Tuning a minibinder against a Prunus Copia-like domain

The starting design is a helical minibinder of 66 residues that rests its first and third helices against a retrotransposon Copia-like N-terminal domain-containing protein from Prunus. The target sequence may be just one domain of that protein.

Target: MGEKVESTTTVTNATTTIISESEANPNMKLCSVLLTGFNYIPWSRAVTLALGGKSKLEYINGKIPAPDDGDPKFEEWLSKDQLVMSWILNSMGPQVAKMFSYSDSSQNLWESLKEMYEQQDNAARIFELKREIAEA

Starting design: SDAEIIYLILLFDIKKGKSFDAIKDKLRELLREFPGVNRVDVRIFLDILSDNFTEEQMRELEDIVN

Folding the sequences together gives this model.
Amino acid sequence: MGEKVESTTTVTNATTTIISESEANPNMKLCSVLLTGFNYIPWSRAVTLALGGKSKLEYINGKIPAPDDGDPKFEEWLSKDQLVMSWILNSMGPQVAKMFSYSDSSQNLWESLKEMYEQQDNAARIFELKREIAEA
Amino acid sequence: SDAEIIYLILLFDIKKGKSFDAIKDKLRELLREFPGVNRVDVRIFLDILSDNFTEEQMRELEDIVN
């Protein structure tokens, strides 16, 4: 739009355009707090809600698997999947992101995160008990 | 905390079946990247991981932290 009224958020007038730019930004973060240490539970909820709001949840829940390499839709799928992966990786602290930077897909990335963090609450409880004993 | 990050990364490598030498190298790398980390906290997390290692391996890991 020519007008500078490109107002803002509202810009919304070219609402589709604004949404398209946001959805295409590979540098976007899905959560204001990075995944670090033992904050997986609140982080994963925020990321899931953000992906749901962008209609991209199916890339992490198994409902849109990769097409075969020869499928004409493979490149389109890959482009969207890589964008979702980049958003998830950008929502992680750098050392955690390194661990997952070679994931083959957003679903693979997400499942690996779930598996790694599955027992974090138990470890956190054991840590606090051991720390209290060490400080006594 | 940085000690929590170190724990998670080591646990990830353990679950992937990385060798003990690779685990030692990773611990050294992480301690260089987080030089201000609370070393008592790191030792506590190593103790939480201790079922994955022999007593000699644990002594080597503890020496790296100290």

On the binder's first helix, Glu4, Ile5, Tyr7 and Leu8 lie along the target loop running from Thr36 to Phe38, while Ile9 and Phe12 meet target Met99. On the third helix, Asp41, Ile44, Phe45 and Ile48 gather around target Phe127, and Asp41 and Asp47 form salt bridges with target Arg131 and Lys130. Every structure and outcome here is a prediction from modeled complexes, and none has been measured. Each variant is built on the running best and compared with it. Mutated positions always belong to the binder.

The first variant changes glutamate 4 to threonine, and the predicted effect is strongly negative. Glu4 lies against target Gly37 and Phe38 and hydrogen bonds to the Phe38 backbone. The variant cannot be placed reliably on the target, but threonine is plausibly too short to make that bond.

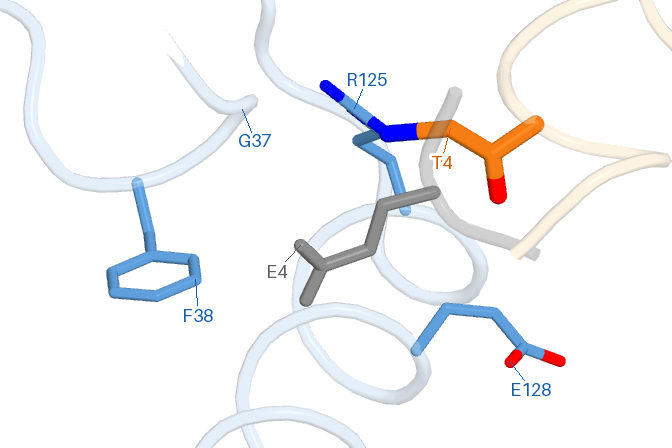
Glutamate 4 to threonine near target Gly37 and Phe38, with the old side chain in gray, the new one in orange and target residues in blue. Dashes in these pictures mark polar contacts in a single prediction; only those that persist from model to model count as bonds in the text.

Changing phenylalanine 12 to isoleucine makes the design much less likely to bind, by the model. Phe12 rests on target Met99 and Met116, whose flexible side chains can mold around a ring. No dependable complex emerges with isoleucine, which is also hydrophobic but branches near the backbone and may lack the reach.

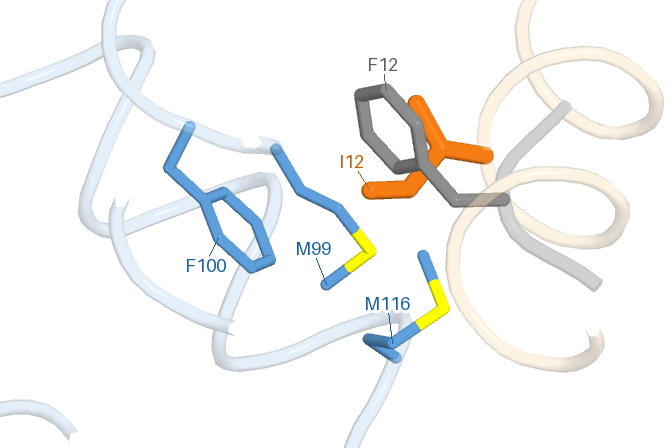
Phenylalanine 12 to isoleucine, with target Met99, Phe100 and Met116.

Leucine 11 to tyrosine is predicted to be highly damaging. Leu11 only grazes target Met116, so there is little contact to lose. The variant's placement is uncertain, and one possibility is that a large ring crowds this edge of the interface.

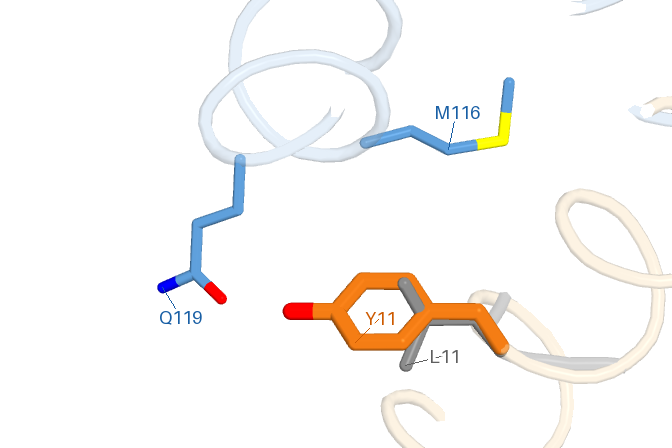
Leucine 11 to tyrosine laid onto the earlier pose, beside target Met116 and Gln119.

The next variant combines asparagine 38 to valine with isoleucine 48 to serine, and it is far inferior by the score. Binder Asn38 merely brushes target Arg131, whereas Ile48 sits against target Ile126, Phe127 and Lys130. Putting a small polar residue on that nonpolar patch is the more obvious suspect, though the mutations are not separated and the model finds no firm pose.

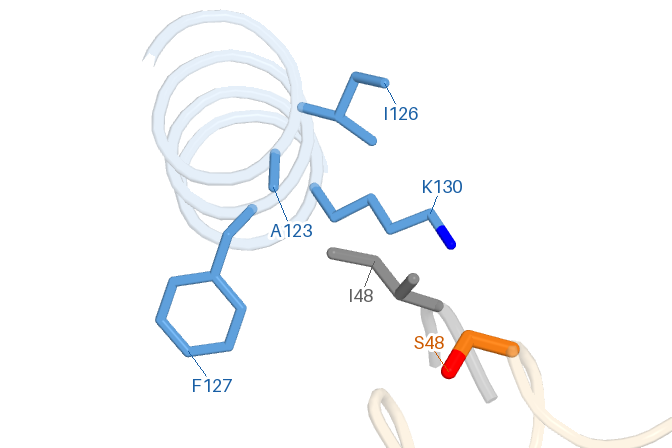
Isoleucine 48 to serine, with target Ile126, Phe127 and Lys130.

Phenylalanine 45 to tyrosine is predicted to be strongly deleterious. Phe45 touches target Phe38 and Phe127, linking the loop to the helix. Tyrosine adds only a hydroxyl, yet the variant no longer docks convincingly. That hydroxyl may find neither room nor a hydrogen bond partner among the rings.

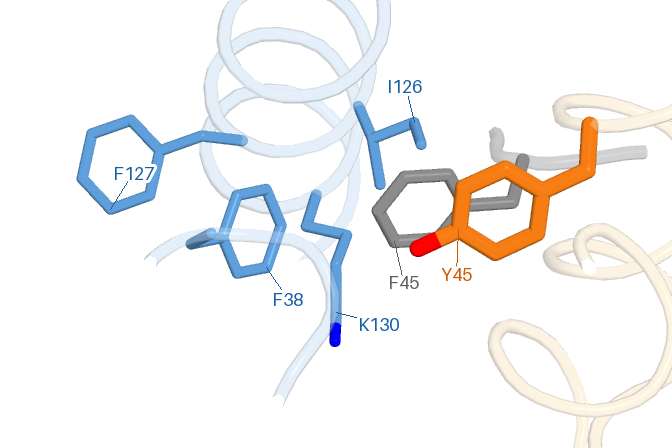
Phenylalanine 45 to tyrosine, with target Phe38, Ile126, Phe127 and Lys130.

With glutamate 29 changed to leucine, the predicted effect is sharply negative. Glu29, on the second helix, has no lasting contact with the target, and the variant has no trustworthy pose. The contacts do not explain this result.

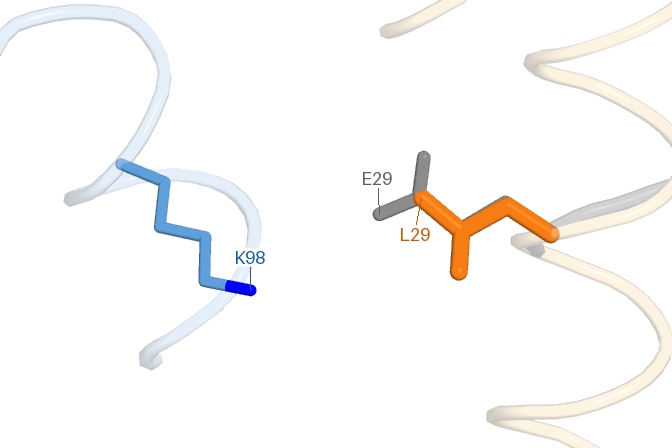
Glutamate 29 to leucine laid onto the earlier pose, near target Lys98.

Leucine 8 to phenylalanine is predicted to be beneficial. Leu8 touches target Gly37, Phe38 and Tyr117, and Phe8 keeps those while extending to Met116 and Gln120. Glycine has no side chain, so it leaves backbone exposed for a flat ring to lie on, and the larger residue seems to fill the space between loop and helix more fully. This variant becomes the running best.

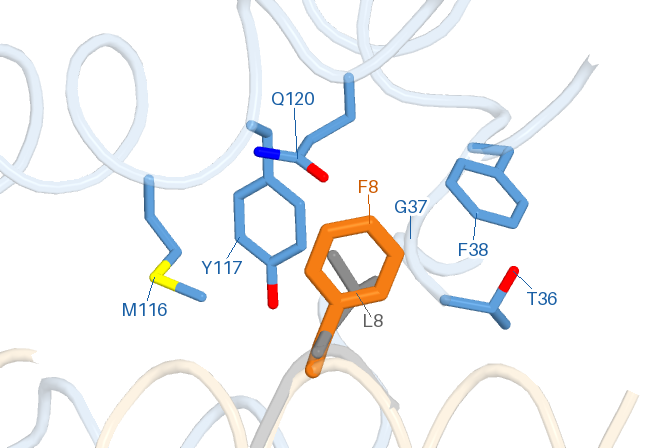
Leucine 8 to phenylalanine, with target Gly37, Phe38, Met116, Tyr117 and Gln120.

Changing isoleucine 9 to proline makes the design more likely to bind, by the model. Ile9 meets target Gln95 and Met99, while Pro9 keeps only Met99. Elsewhere, binder Ser1 gains contact with target Phe127, and binder Tyr7 loses target Ala123. Proline lacks a backbone NH and usually strains a helix, so this is no general recipe. Its compact ring may let the helix settle differently, although the contacts give no clear reason. Pro9 is carried forward with Phe8.

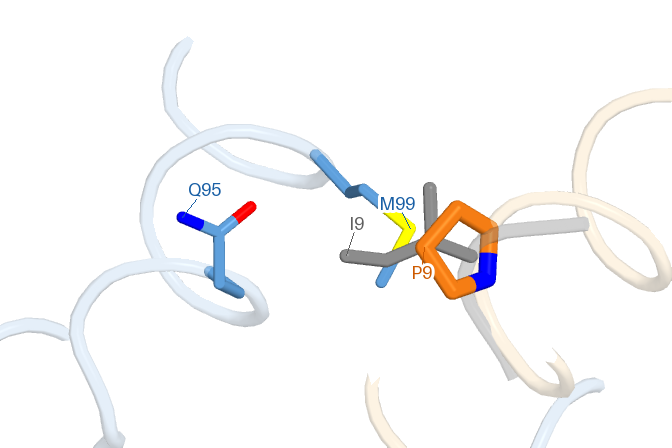
Isoleucine 9 to proline, with target Gln95 and Met99.

Returning phenylalanine 8 to leucine, now alongside Pro9, is far inferior by the score. Leucine holds on to target Gly37 and Tyr117 but gives up Phe38, Met116 and Gln120. The ring is thus favored with either isoleucine or proline next door, probably for its wider coverage, and Phe8 stays.

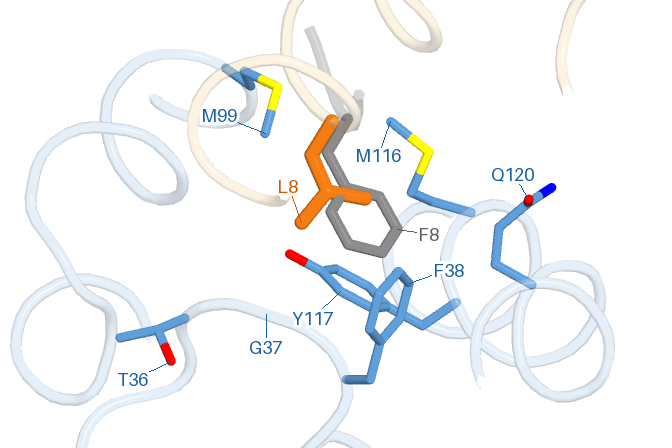
Phenylalanine 8 to leucine, with target Gly37, Phe38, Met116, Tyr117 and Gln120.

Phenylalanine 34 to asparagine is predicted to be neutral. Phe34, in a binder loop, leans on target Gln95, and asparagine makes no persistent contact. A ring against a polar glutamine apparently contributes little here. The running best keeps Phe34.

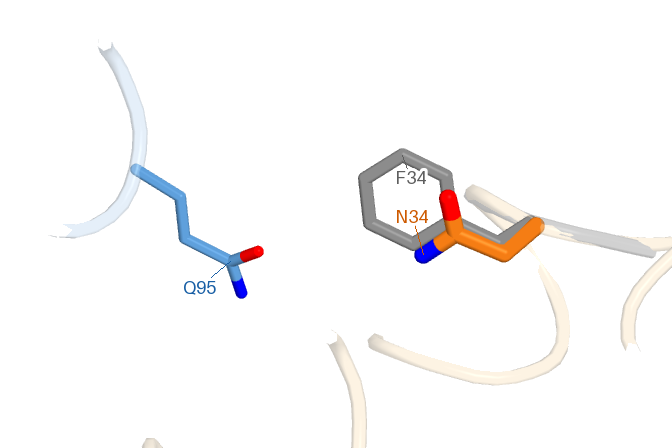
Phenylalanine 34 to asparagine, next to target Gln95.

Phenylalanine 12 to methionine is predicted to be tolerated, with no real change. In the running best, Phe12 contacts target Met99, Phe100 and Met116, and methionine reaches the same residues. Set beside the isoleucine result, this suggests that reach and shape matter more than aromaticity, though isoleucine was tried in an earlier background. Phe12 remains.

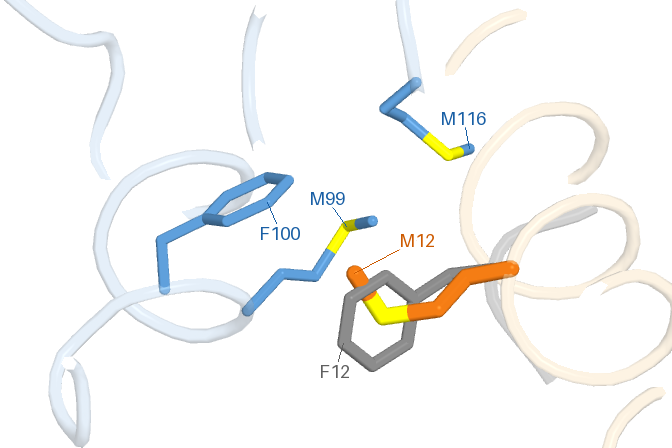
Phenylalanine 12 to methionine, with target Met99, Phe100 and Met116.

Pairing phenylalanine 12 to tyrosine with phenylalanine 34 to asparagine leaves the design about as likely to bind, by the model. Tyr12 preserves the contacts with target Met99, Phe100 and Met116, and Asn34 again lets go of Gln95. Since Asn34 alone is neutral, position 12 appears to accept a hydroxyl, unlike position 45. Neither mutation is kept.

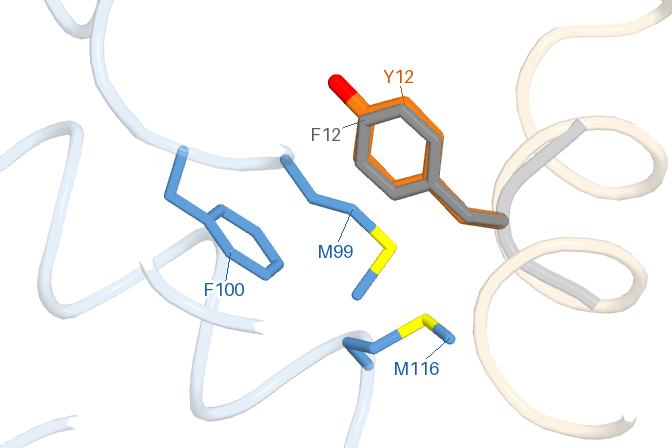
Phenylalanine 12 to tyrosine, with target Met99, Phe100 and Met116.

For aspartate 2 to glutamate, the predicted effect is negligible. Neither residue engages the target consistently, and the charge is the same, so there is little reason for a difference. Asp2 stays.

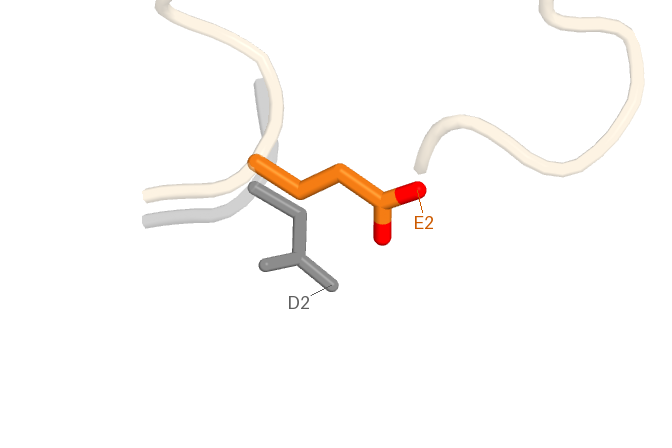
Aspartate 2 to glutamate, with no target residue close enough to draw.

Phenylalanine 34 to alanine together with aspartate 41 to tryptophan is predicted to be very damaging. The variant has no reliable placement. Asp41 normally rests on target Phe127 and pairs with Arg131, and tryptophan removes its charge while adding considerable bulk. Because position 34 can lose its ring to asparagine without penalty, Trp41 is the likelier cause, but alanine is not tested alone.

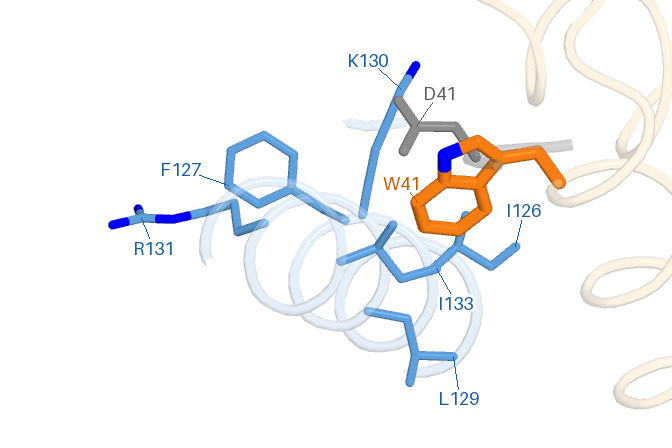
Aspartate 41 to tryptophan, with target Phe127, Lys130 and Arg131.

Leucine 11 to alanine plus aspartate 13 to tyrosine is predicted to be advantageous. Leu11 has by now come to rest on target Met116 and Gln120, and alanine gives those up. Position 13 has no steady contact before or after. Around them, binder Ile5 picks up target Val96 and Met99, and binder Tyr7 moves its hydrogen bond from target Gln120 to Asp121. Binder Phe8 loses target Gln120, and Phe12 loses target Phe100.

The gain therefore looks indirect, perhaps a reseating of the first helix. Less bulk at position 11 would fit the earlier tyrosine result there, but neither mutation can take the credit alone. Both join the running best.

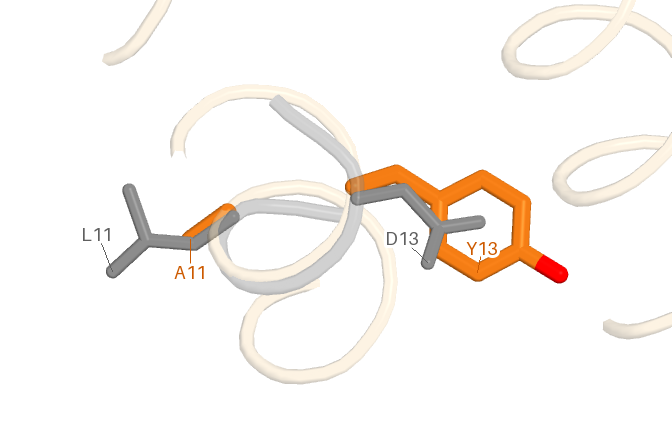
Leucine 11 to alanine and aspartate 13 to tyrosine, with the old binder laid onto the new pose and no target residue close enough to draw.

A variant with glutamate 4 to methionine and tyrosine 7 to isoleucine is much less likely to bind, by the model. Glu4 hydrogen bonds to the target's Phe38 backbone, while Tyr7 lies against target Phe38 and Ala123 and bonds to Asp121. Neither replacement side chain can make comparable hydrogen bonds, which may be why no convincing complex forms. Their separate shares are unknown.

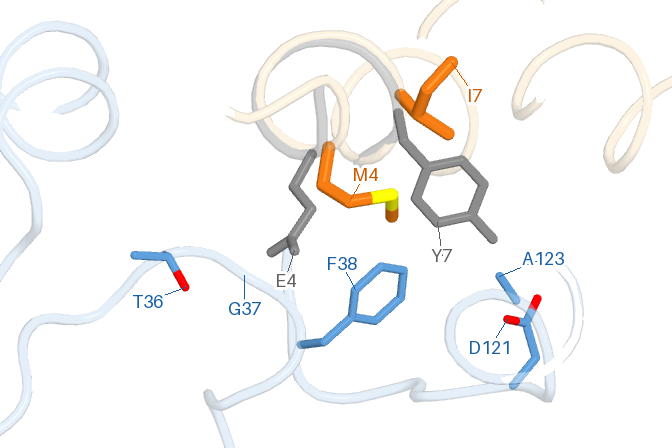
Glutamate 4 to methionine and tyrosine 7 to isoleucine laid onto the earlier pose, with target Gly37, Phe38, Asp121 and Ala123.

Asparagine 38 to aspartate is predicted to be neutral. Binder Asn38 has no stable contact at this stage, and aspartate only skims target Arg131. The opposite charges form no salt bridge, which may explain the lack of benefit. Asn38 is retained.

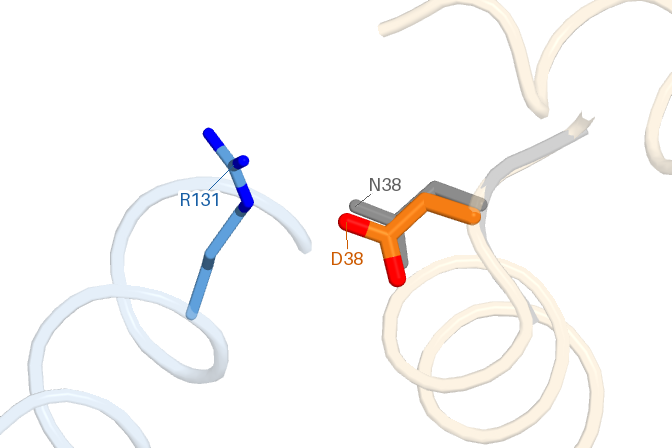
Asparagine 38 to aspartate, near target Arg131.

Glutamate 33 to glutamine combined with aspartate 41 to glutamate is predicted to be strongly deleterious. In the running best, Glu33 forms a salt bridge with target Lys98, and Asp41 forms one with target Arg131. Both disappear: uncharged Gln33 hardly reaches Lys98, and the longer Glu41 leaves Phe127 and only grazes target Lys130.

The pose also shifts. Binder Tyr7 trades target Asp121 and Ala123 for Asn122 and Ile126, Glu4 gains a hydrogen bond to target Thr36, and Ser1 leaves target Phe127. The new contacts seem not to make up for the losses, though the blame cannot be divided between the mutations.

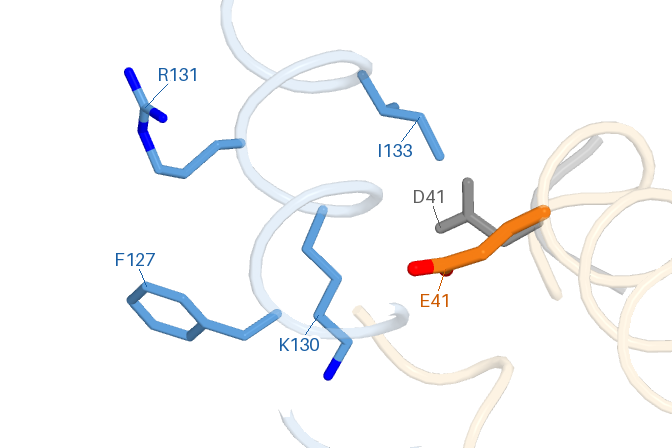
Aspartate 41 to glutamate, with target Phe127, Lys130 and Arg131.

Proline 9 to arginine has a large negative predicted effect. Pro9 now nestles against target Met99 and Met116. Arginine instead hydrogen bonds to target Gln95 and brings its positive charge close to Lys98. Binder Phe12 gains target Met99 and Phe100, and Lys15 gains target Glu115, but Ile5 loses target Val96 and Met99, and Ser1 loses Phe127. Charge repulsion and disturbed nonpolar packing probably outweigh the additions.

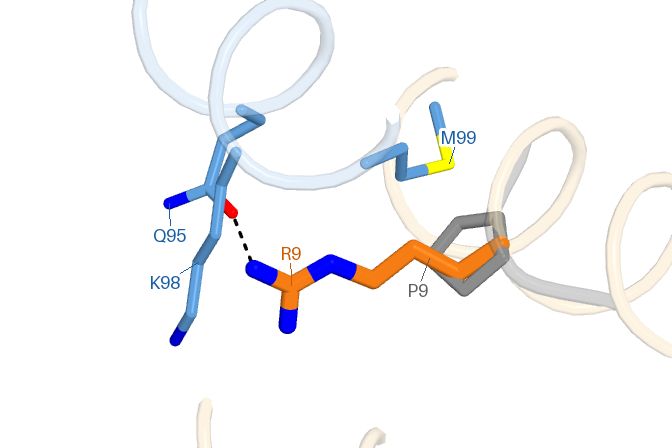
Proline 9 to arginine, with the old binder laid onto the new pose, beside target Gln95, Lys98 and Met99.

The overall best carries leucine 8 to phenylalanine, isoleucine 9 to proline, leucine 11 to alanine and aspartate 13 to tyrosine. It is far superior to the starting design by the score, and its interface is modeled with confidence.

Final design: SDAEIIYFPLAFYIKKGKSFDAIKDKLRELLREFPGVNRVDVRIFLDILSDNFTEEQMRELEDIVN

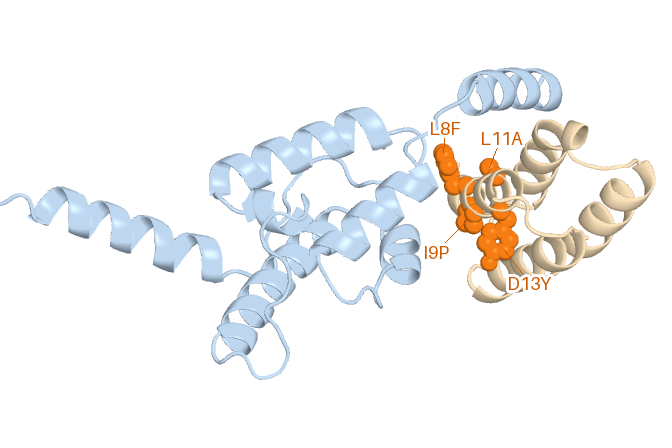
The whole final complex, with the target in pale blue, the binder in pale orange and the side chains that differ from the start as orange spheres.

For this target, the predictions favor nonpolar packing along the binder's first helix. Position 8 does best with a phenylalanine spanning target Gly37, Phe38, Met116 and Tyr117. Position 9 prefers compact proline against the target's methionines, and position 12 accepts phenylalanine, methionine or tyrosine near target Met116. Alanine 11 and tyrosine 13 are favored as a pair. On the third helix, the predictions support keeping phenylalanine 45 between target Phe38 and Phe127, and more tentatively isoleucine 48 by Ile126. Ile44 and Asp47 also sit in this patch but are untested.

Around that packing, the predictions favor Glu4 bonded to the target's Phe38 backbone. On the weaker evidence of paired mutations, they also favor Tyr7 toward target Asp121, Glu33 toward Lys98 and a short Asp41 toward Arg131. Binder positions 2, 34 and 38 allow some latitude. The choices they disfavor are threonine at 4, leucine at 8, arginine at 9, tyrosine at 11 or 45, isoleucine at 12 and, for reasons the contacts leave open, leucine at 29.